Substitutions in a helical minibinder against a Chromatiales rRNA methylase domain protein

The target was a ribosomal RNA adenine methylase transferase N-terminal domain-containing protein from Chromatiales, possibly one domain of it: MTQSRGIWQFAREFIAHPRQTGALFPSSRALARRMAGQVPEGDGIVVELGPGLGSVTAALLARGIPPEQIWAIEYSPRLAAQLRRRFPGVRVIEGDACHLSKLLGPHHERIRAIVSSLPLRSLPKNTVQAIFGELRKVAEASTVFVQFTYHFRSACRRLPMDFVPCHHSFVPLNLPPARVDAYYYHG

The starting minibinder had 67 residues: NNGGPPTPEETKQLKKELIKLLYIYFKLADMFNQAHKDGDEKKDDKVWNALSATFAKMFKIMAKLAQ

A model of the two together, with the target as the first chain:
């Protein structure tokens, strides 16, 4: 009931001001919160892949994760600059997730989670495999990998087998409907 | 048809349709949650497809209204 009120209020605002409200649905905050909720408690950094406009970044901060523990890997120089302005203290690295291990460096802090907003179903197959290879290089015991997609089925079909599925959930009230997957590294 | 913004009458009809589709979307989301609780994967998939199709119709209307 409360969620339906928010969607109706958003619809009214969008109808009145389509250009001003068209990019951000209230349900995208619910998806971002669901993503951030999969990050385990404890010490270690959170690596965010493809933060874009930063909805998941904001949810990580709202959860109380210190900005200096968030390493945001963003390919677009323009979006990276915007993220730095919006989220002071978050460690924004302009770079390609295909080179994640290089971007983090050989002495990076322990990684408790890798949270991905990358469009894995739309990226070329060899690009996705390169990203998965990098995840394996940087993941540690108990690292959790979190990914969403707009499909009923997971976008992580070719993820290495040492990443074990530990949770999935659906967010049908997201616009569009979304699924969240979490994997635990057993390597 | 036209590449221009919708007329005032077209806008009124599009807004009415958008509200109807949003209501349908909300009901489909409830159906999905119930089917998922029941463990009916075949029904889950069907209702998911309906959710996605409803969103696609909503998105087309939203794009026209934002011109």
């Amino acid at each position: 009931m409360t969620q339906s009120r928010g969607i109706w209020q958003f619809a009214r605002e969008f109808i009145a001001h389509p250009r001003q409200t068209g990019a951000l649905f209230p349900s995208s905050r619910a998806l971002a919160r669901r993503m951030a909720g999969q990050v385990p408690e404890g010490d270690g950094i959170v690596v965010e892949l493809g933060p874009g406009l930063g909805s998941v970044t904001a949810a990580l901060l709202a959860r109380g994760i210190p900005p200096e523990q968030i390493w945001a890997i963003e390919y677009s120089p323009r979006l990276a600059a915007q993220l730095r302005r919006r989220f002071p203290g978050v460690r924004v690295i302009e770079g390609d997730a295909c080179h994640l291990s290089k971007l983090l460096g050989p002495h990076h802090e322990r990684i408790r989670a890798i949270v991905s907003s990358l469009p894995l179903r739309s990226l070329p197959k060899n690009t996705v495999q390169a990203i998965f290879g990098e995840l394996r290089k940087v993941a540690e015991a108990s690292t959790v990998f979190v990914q969403f997609t707009y499909h009923f089925r997971s976008a992580c079909r070719r993820l290495p087998m040492d990443f074990v599925p530990c949770h999935h959930s659906f967010v049908p009230l997201n616009l569009p409907p979304a699924r969240v997957d979490a994997y635990y590294y057993h390597g | 048809n036209n590449g221009g913004p919708p007329t005032p009458e077209e806008t009124k009809q599009l807004k009415k349709e958008l509200i109807k589709l949003l209501y349908i979307y909300f009901k489909l989301a409830d159906m999905f949650n119930q089917a998922h609780k029941d463990g009916d994967e075949k029904k889950d998939d069907k209702v998911w497809n309906a959710l996605s199709a409803t969103f696609a119709k909503m998105f087309k209307i939203m794009a026209k209204l934002a011109q």

The site was largely hydrophobic. It ran from a helical stretch of the target bearing Trp8, Phe14 and Ile15, across loops containing Phe25 and Pro172 to Pro177, to a patch formed by Phe152, Arg153 and Phe170. The binder laid two helices across it. All structures were predicted, and each effect on binding was assessed by computation rather than measured. Every candidate carried substitutions in the binder and was compared with the parent sequence, the best design up to that point.

The first candidate combined Ala29 to Leu, Glu41 to Asp and Phe55 to Tyr, and it underperformed badly in silico. Ala29 had sat against target Pro172 and Leu173, Glu41 against Phe152, and Phe55 among Phe25, Leu175 and Pro176. No reliable complex emerged, so crowding by the leucine or burial of the tyrosine hydroxyl could only be suspected.

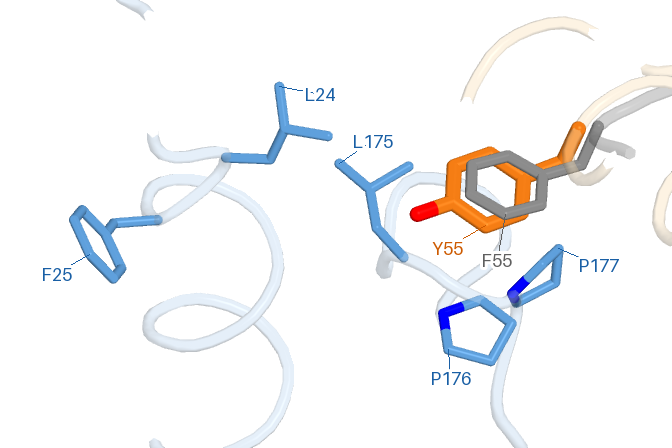
Binder Phe55 to Tyr near target Phe25, Leu175 and Pro176, with the old side chain gray, the new one orange and target residues blue. Only one of the repeated predictions is pictured each time, with dashes for its possible hydrogen bonds; the text counts only contacts that most of the models share.

Ala29 to Phe with Leu51 to Ala also fell far below the parent sequence, and again the binder could not be placed with confidence. Leu51 had covered target Pro172 and Pro177, which alanine would struggle to reach. Both candidates so far had enlarged position 29, suggesting little room there, though neither tested it alone.

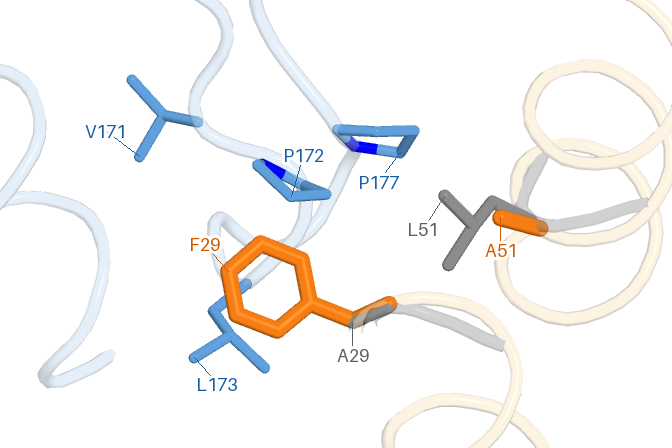
Binder Ala29 to Phe and Leu51 to Ala, overlaid on the earlier pose, with target Pro172, Leu173 and Pro177.

Leu22 to Phe with Asp45 to Glu outperformed the parent sequence by a wide margin in silico. On the first helix, Leu22 had reached only target Trp8, whereas the phenylalanine also met Ile7 and Ala11. On the second, Glu45 retained the aspartate's contact with target Phe152 and its salt bridge to Arg153. Fuller hydrophobic packing seemed the likelier explanation, but the effects were not separated. Both substitutions were carried forward.

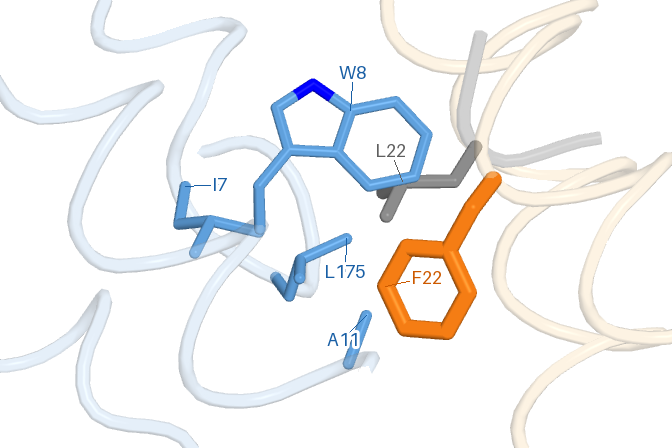
Binder Leu22 to Phe beside target Ile7, Trp8 and Ala11.

Lys15 to Met, Tyr25 to Trp and Ala66 to Arg together produced a large computed loss. Tryptophan still lay along the target loop but lacked the tyrosine's hydrogen bonds to the backbone of Pro172 and Asn174. Met15 likewise touched target Ile15 without bonding to its backbone, while Arg66 stayed against Phe14. Losing those polar anchors plausibly explained the drop.

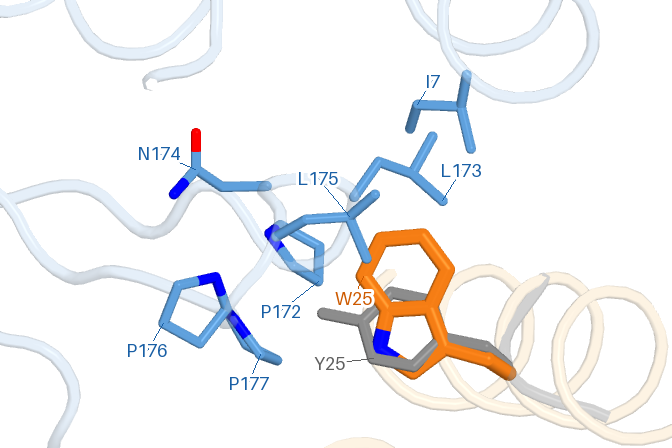
Binder Tyr25 to Trp along the target loop from Pro172 to Pro177.

A candidate with Phe26 to Val, Phe55 to Ala and Phe59 to Gln outperformed the parent sequence, and all three were kept. Val26 gave up target Leu173 and Ala55 gave up Leu175, but Gln59 hydrogen-bonded to the backbone of Ala23, which the old ring had only grazed. Binder Phe22, Tyr25 and Met58 gained contacts with target Phe10, Ile7 and Leu175, respectively, as though removing bulk had let the helices settle.

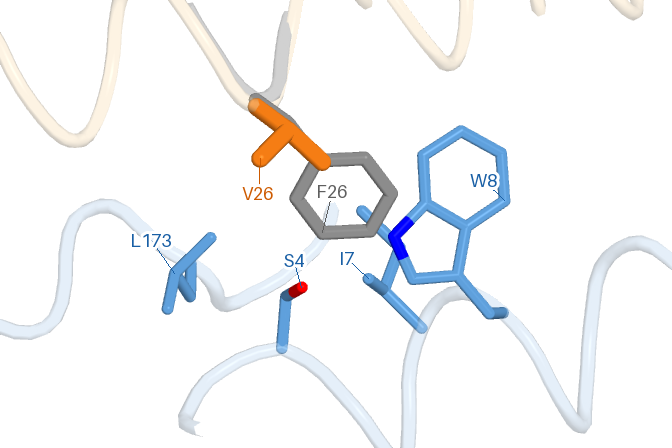
Binder Phe26 to Val with target Ser4, Ile7, Trp8 and Leu173.

Ala29 to Ser plus Trp48 to Tyr underperformed in silico. Both hydroxyl-bearing residues found target backbone partners, Ser29 at Pro172 and Tyr48 at Tyr150, Pro177 and Ala178, although binder Gln59 lost its bond to target Ala23. Polar groups must shed water to enter an interface, and the new bonds may not have repaid that cost or replaced the broad indole surface.

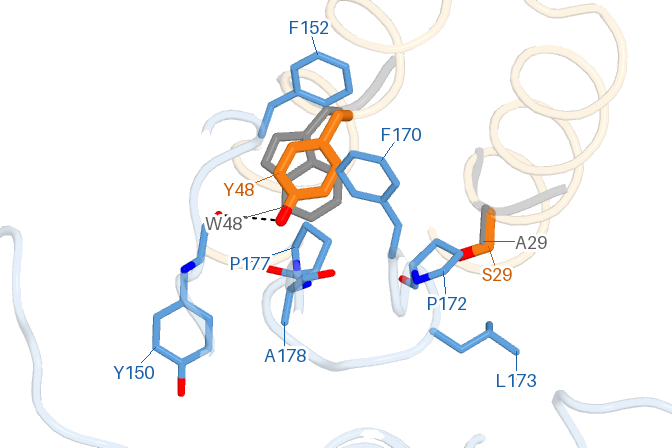
Binder Trp48 to Tyr and Ala29 to Ser with target Tyr150, Pro172, Pro177 and Ala178.

With Tyr23 to His, Phe32 to Trp and Glu41 to Asp, predicted performance dropped steeply. His23 still touched target Trp8, and Trp32 still met Phe152, Phe170 and Pro172. Asp41 lost a marginal contact with target Phe152, and binder Leu51 came away from Pro172. These modest changes did not readily explain so large a fall.

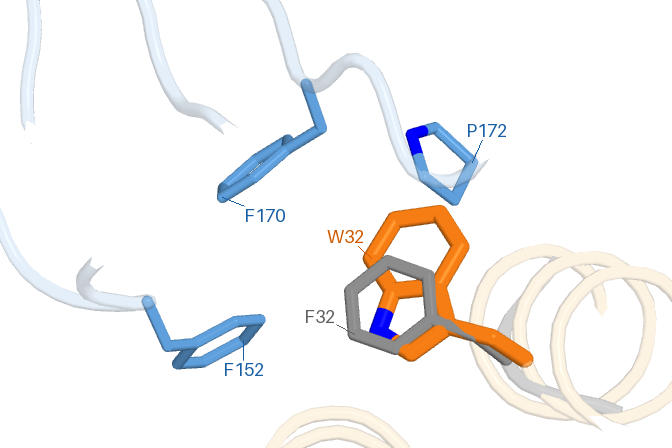
Binder Phe32 to Trp among target Phe152, Phe170 and Pro172.

Asn33 to Glu with Ser52 to Gln roughly matched the parent sequence and was not adopted. The original side chains had only brushed the target. Glu33 now rested on target Pro172, and Gln52 on Pro177 with a hydrogen bond to the Tyr150 backbone. Perhaps ordering these longer side chains cost as much as their contacts returned.

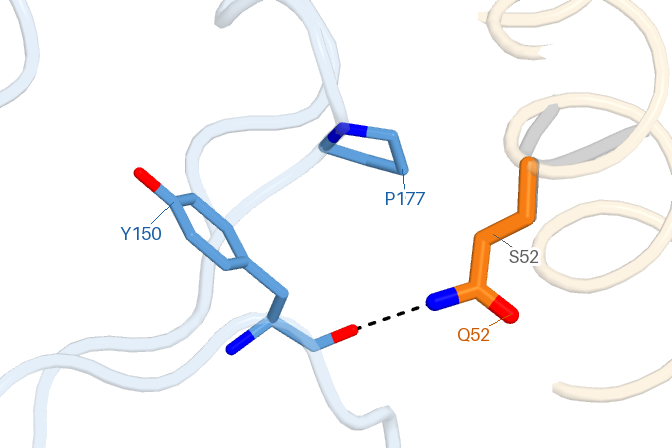
Binder Ser52 to Gln near target Tyr150 and Pro177.

Gln59 to Phe, a lone reversion, came out about level in silico, so glutamine stayed. The ring traded the hydrogen bond to target Ala23 for contact with Leu175 and Pro176, while binder Met62 and Ala66 lost some packing. This suggested that the earlier gain owed more to Val26, Ala55 or both than to Gln59.

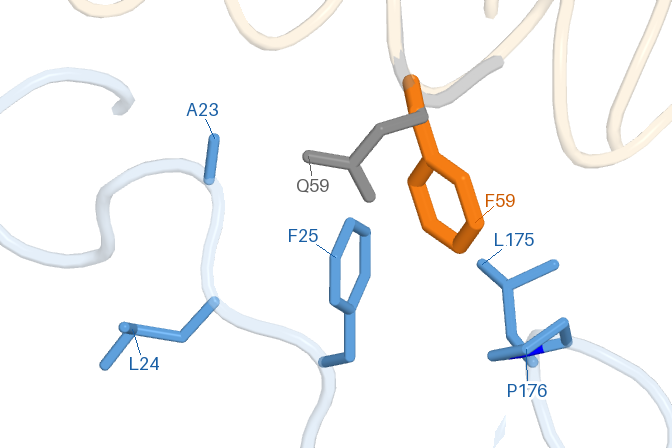
Binder Gln59 to Phe with target Ala23, Phe25, Leu175 and Pro176.

Pairing Leu18 to Tyr with Ala66 to Asp gave a candidate that underperformed. The pose shifted, with Tyr18 leaving target Phe14 and Ile15 for Trp8, Ala11 and Arg12, and binder Lys15 and Ile19 also losing Ile15. Asp66 made no lasting contact where alanine had fitted against target Phe14, Gly22 and Ala23. Either the larger ring or a charge beside that nonpolar surface could have displaced the binder.

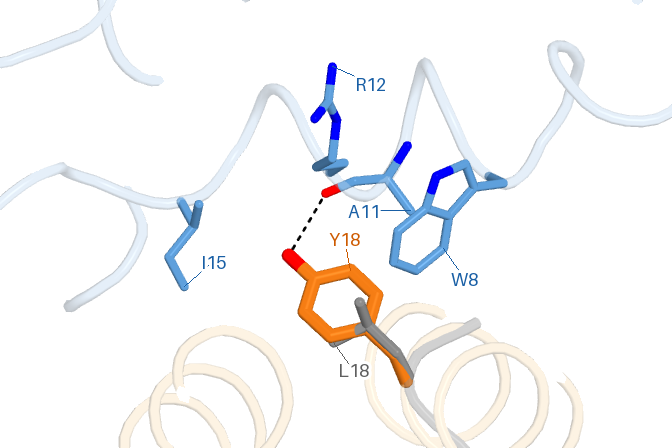
Binder Leu18 to Tyr, with the old binder overlaid on the new pose, near target Trp8, Ala11, Arg12 and Ile15.

Asp44 to Met, on its own, outperformed the parent sequence in silico and was retained. The aspartate, on the second helix, had touched only target Phe152, whereas methionine reached Phe170 as well. A flexible nonpolar side chain presumably suited these aromatic rings better than a carboxylate did.

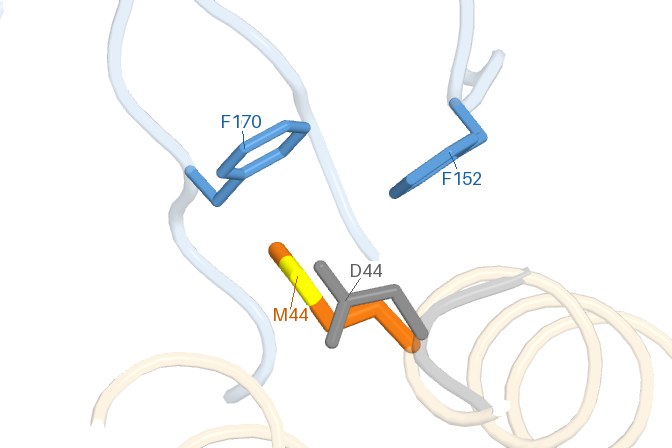
Binder Asp44 to Met beside target Phe152 and Phe170.

Ser52 to Gln returned alongside Gln59 to Glu, with no appreciable change in the prediction, and neither was kept. Gln52 again bonded to the backbone of target Tyr150, while Glu59 stayed on Phe25 but lost the bond to Ala23. As in the earlier tests of these positions, neither bond appeared decisive.

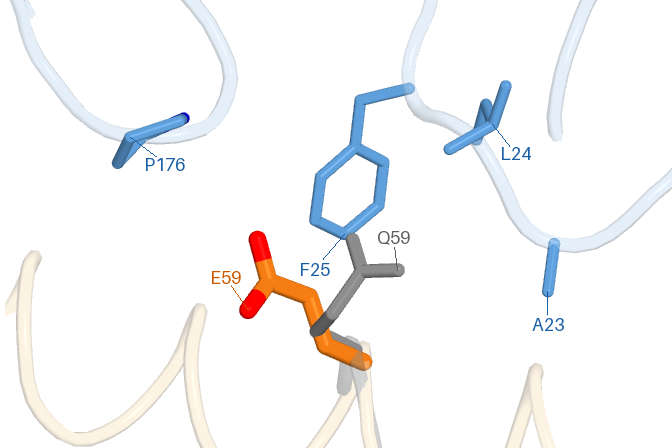
Binder Gln59 to Glu near target Ala23 and Phe25.

The combination of Tyr25 to His, Asn33 to Lys and Trp48 to Ile underperformed severely. His25 bonded to the backbone of target Leu173 instead of Pro172 and Asn174, and covered less of the loop, while Lys33 leaned on Pro172. Trp48 had spanned target Tyr150 to Phe152, Phe170 and Pro177 to Arg179, but isoleucine reached only Phe152. Shrinking two extensively engaged aromatics was the probable cause.

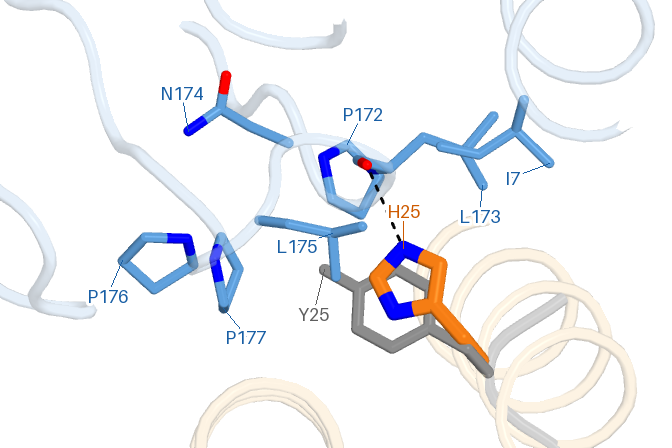
Binder Tyr25 to His with target Ile7 and the loop from Pro172 to Pro177.

Tyr23 to Val, Phe32 to Trp and Met62 to Trp jointly underperformed in silico. Val23 kept target Trp8, but Trp32 lost Phe152. Trp62 held target Phe14 while exchanging Phe10, Ala23 and Phe25 for Pro18 and Leu24. Binder Leu18, Phe22 and Ala29 also lost contacts, so the bulky indoles may have disturbed the fit more widely.

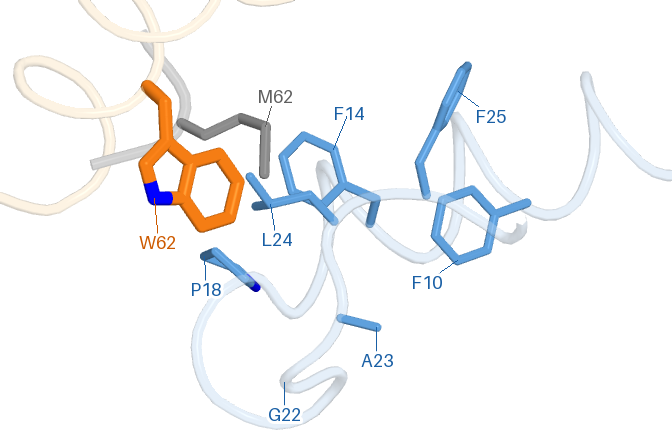
Binder Met62 to Trp among target Phe10, Phe14, Pro18, Leu24 and Phe25.

Val26 to Trp with Trp48 to Val fell far short of the parent sequence. No dependable pose was available to explain it. Tryptophan may have crowded target Ser4, Ile7 and Trp8, where Val26 had sat, and valine could hardly have covered the surface that Trp48 vacated.

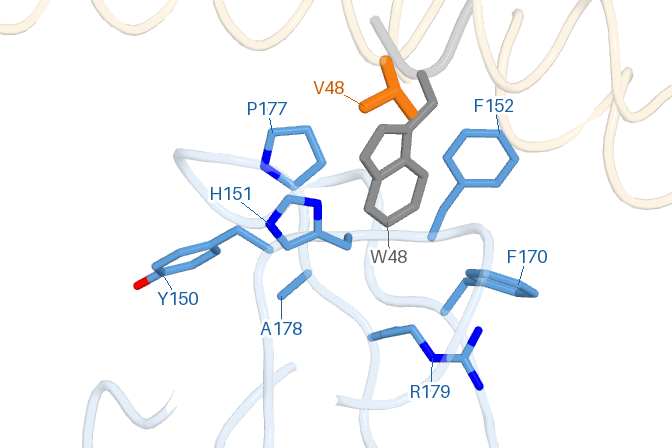
Binder Trp48 to Val with target Tyr150, Phe152, Phe170 and Pro177.

Ala63 to Val and Gln67 to Trp left the computed standing essentially unchanged and were not taken up. Neither new residue engaged the target steadily. The backbone hydrogen bond from binder Gln67 to target Arg19 disappeared, as did the bond from binder Lys15 to target Ile15, suggesting that both were dispensable here.

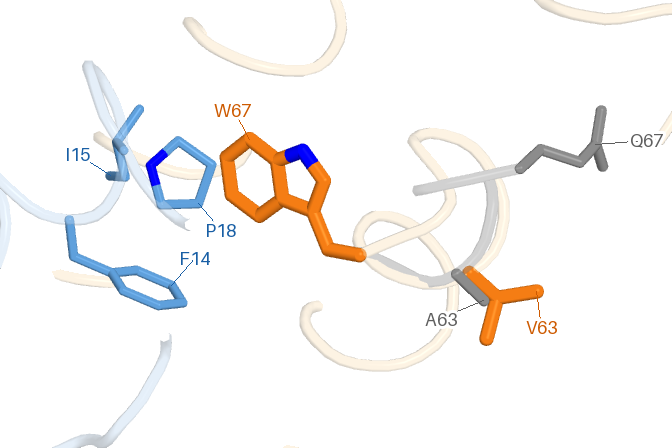
Binder Gln67 to Trp and Ala63 to Val, with the old binder overlaid on the new pose, near target Phe14, Ile15 and Pro18.

The best design carried Leu22 to Phe, Phe26 to Val, Asp44 to Met, Asp45 to Glu, Phe55 to Ala and Phe59 to Gln. It far outperformed the start in silico, with a confidently predicted interface.

Its sequence was: NNGGPPTPEETKQLKKELIKLFYIYVKLADMFNQAHKDGDEKKMEKVWNALSATAAKMQKIMAKLAQ

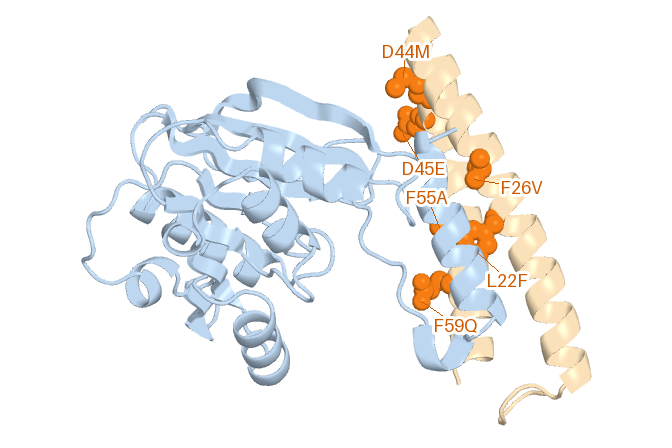
The final complex, with the target pale blue, the binder pale orange and side chains that differ from the start as orange spheres.

The predictions favored a binder with well-fitted aromatics at its center: Phe22 against the target helix around Trp8, Tyr25 bonding to the backbone of target Pro172 and Asn174, and Trp48 spread among target Phe152, Phe170 and Pro177. Around these they favored small residues at binder positions 26, 29 and 55, and nonpolar Leu18, Met62 and Ala66 over target Phe14. The clearest single preference was for methionine over aspartate at 44, next to the salt bridge from binder Glu45 to target Arg153. Most other preferences were inferred from combined substitutions.

Binder positions 33, 52, 59, 63 and 67 tolerated change. Candidates fared worse in silico when they replaced Tyr25 or Trp48, or added bulk at 18, 26, 29, 32 or 62, and extra hydrogen bonds were no assurance of better predicted binding.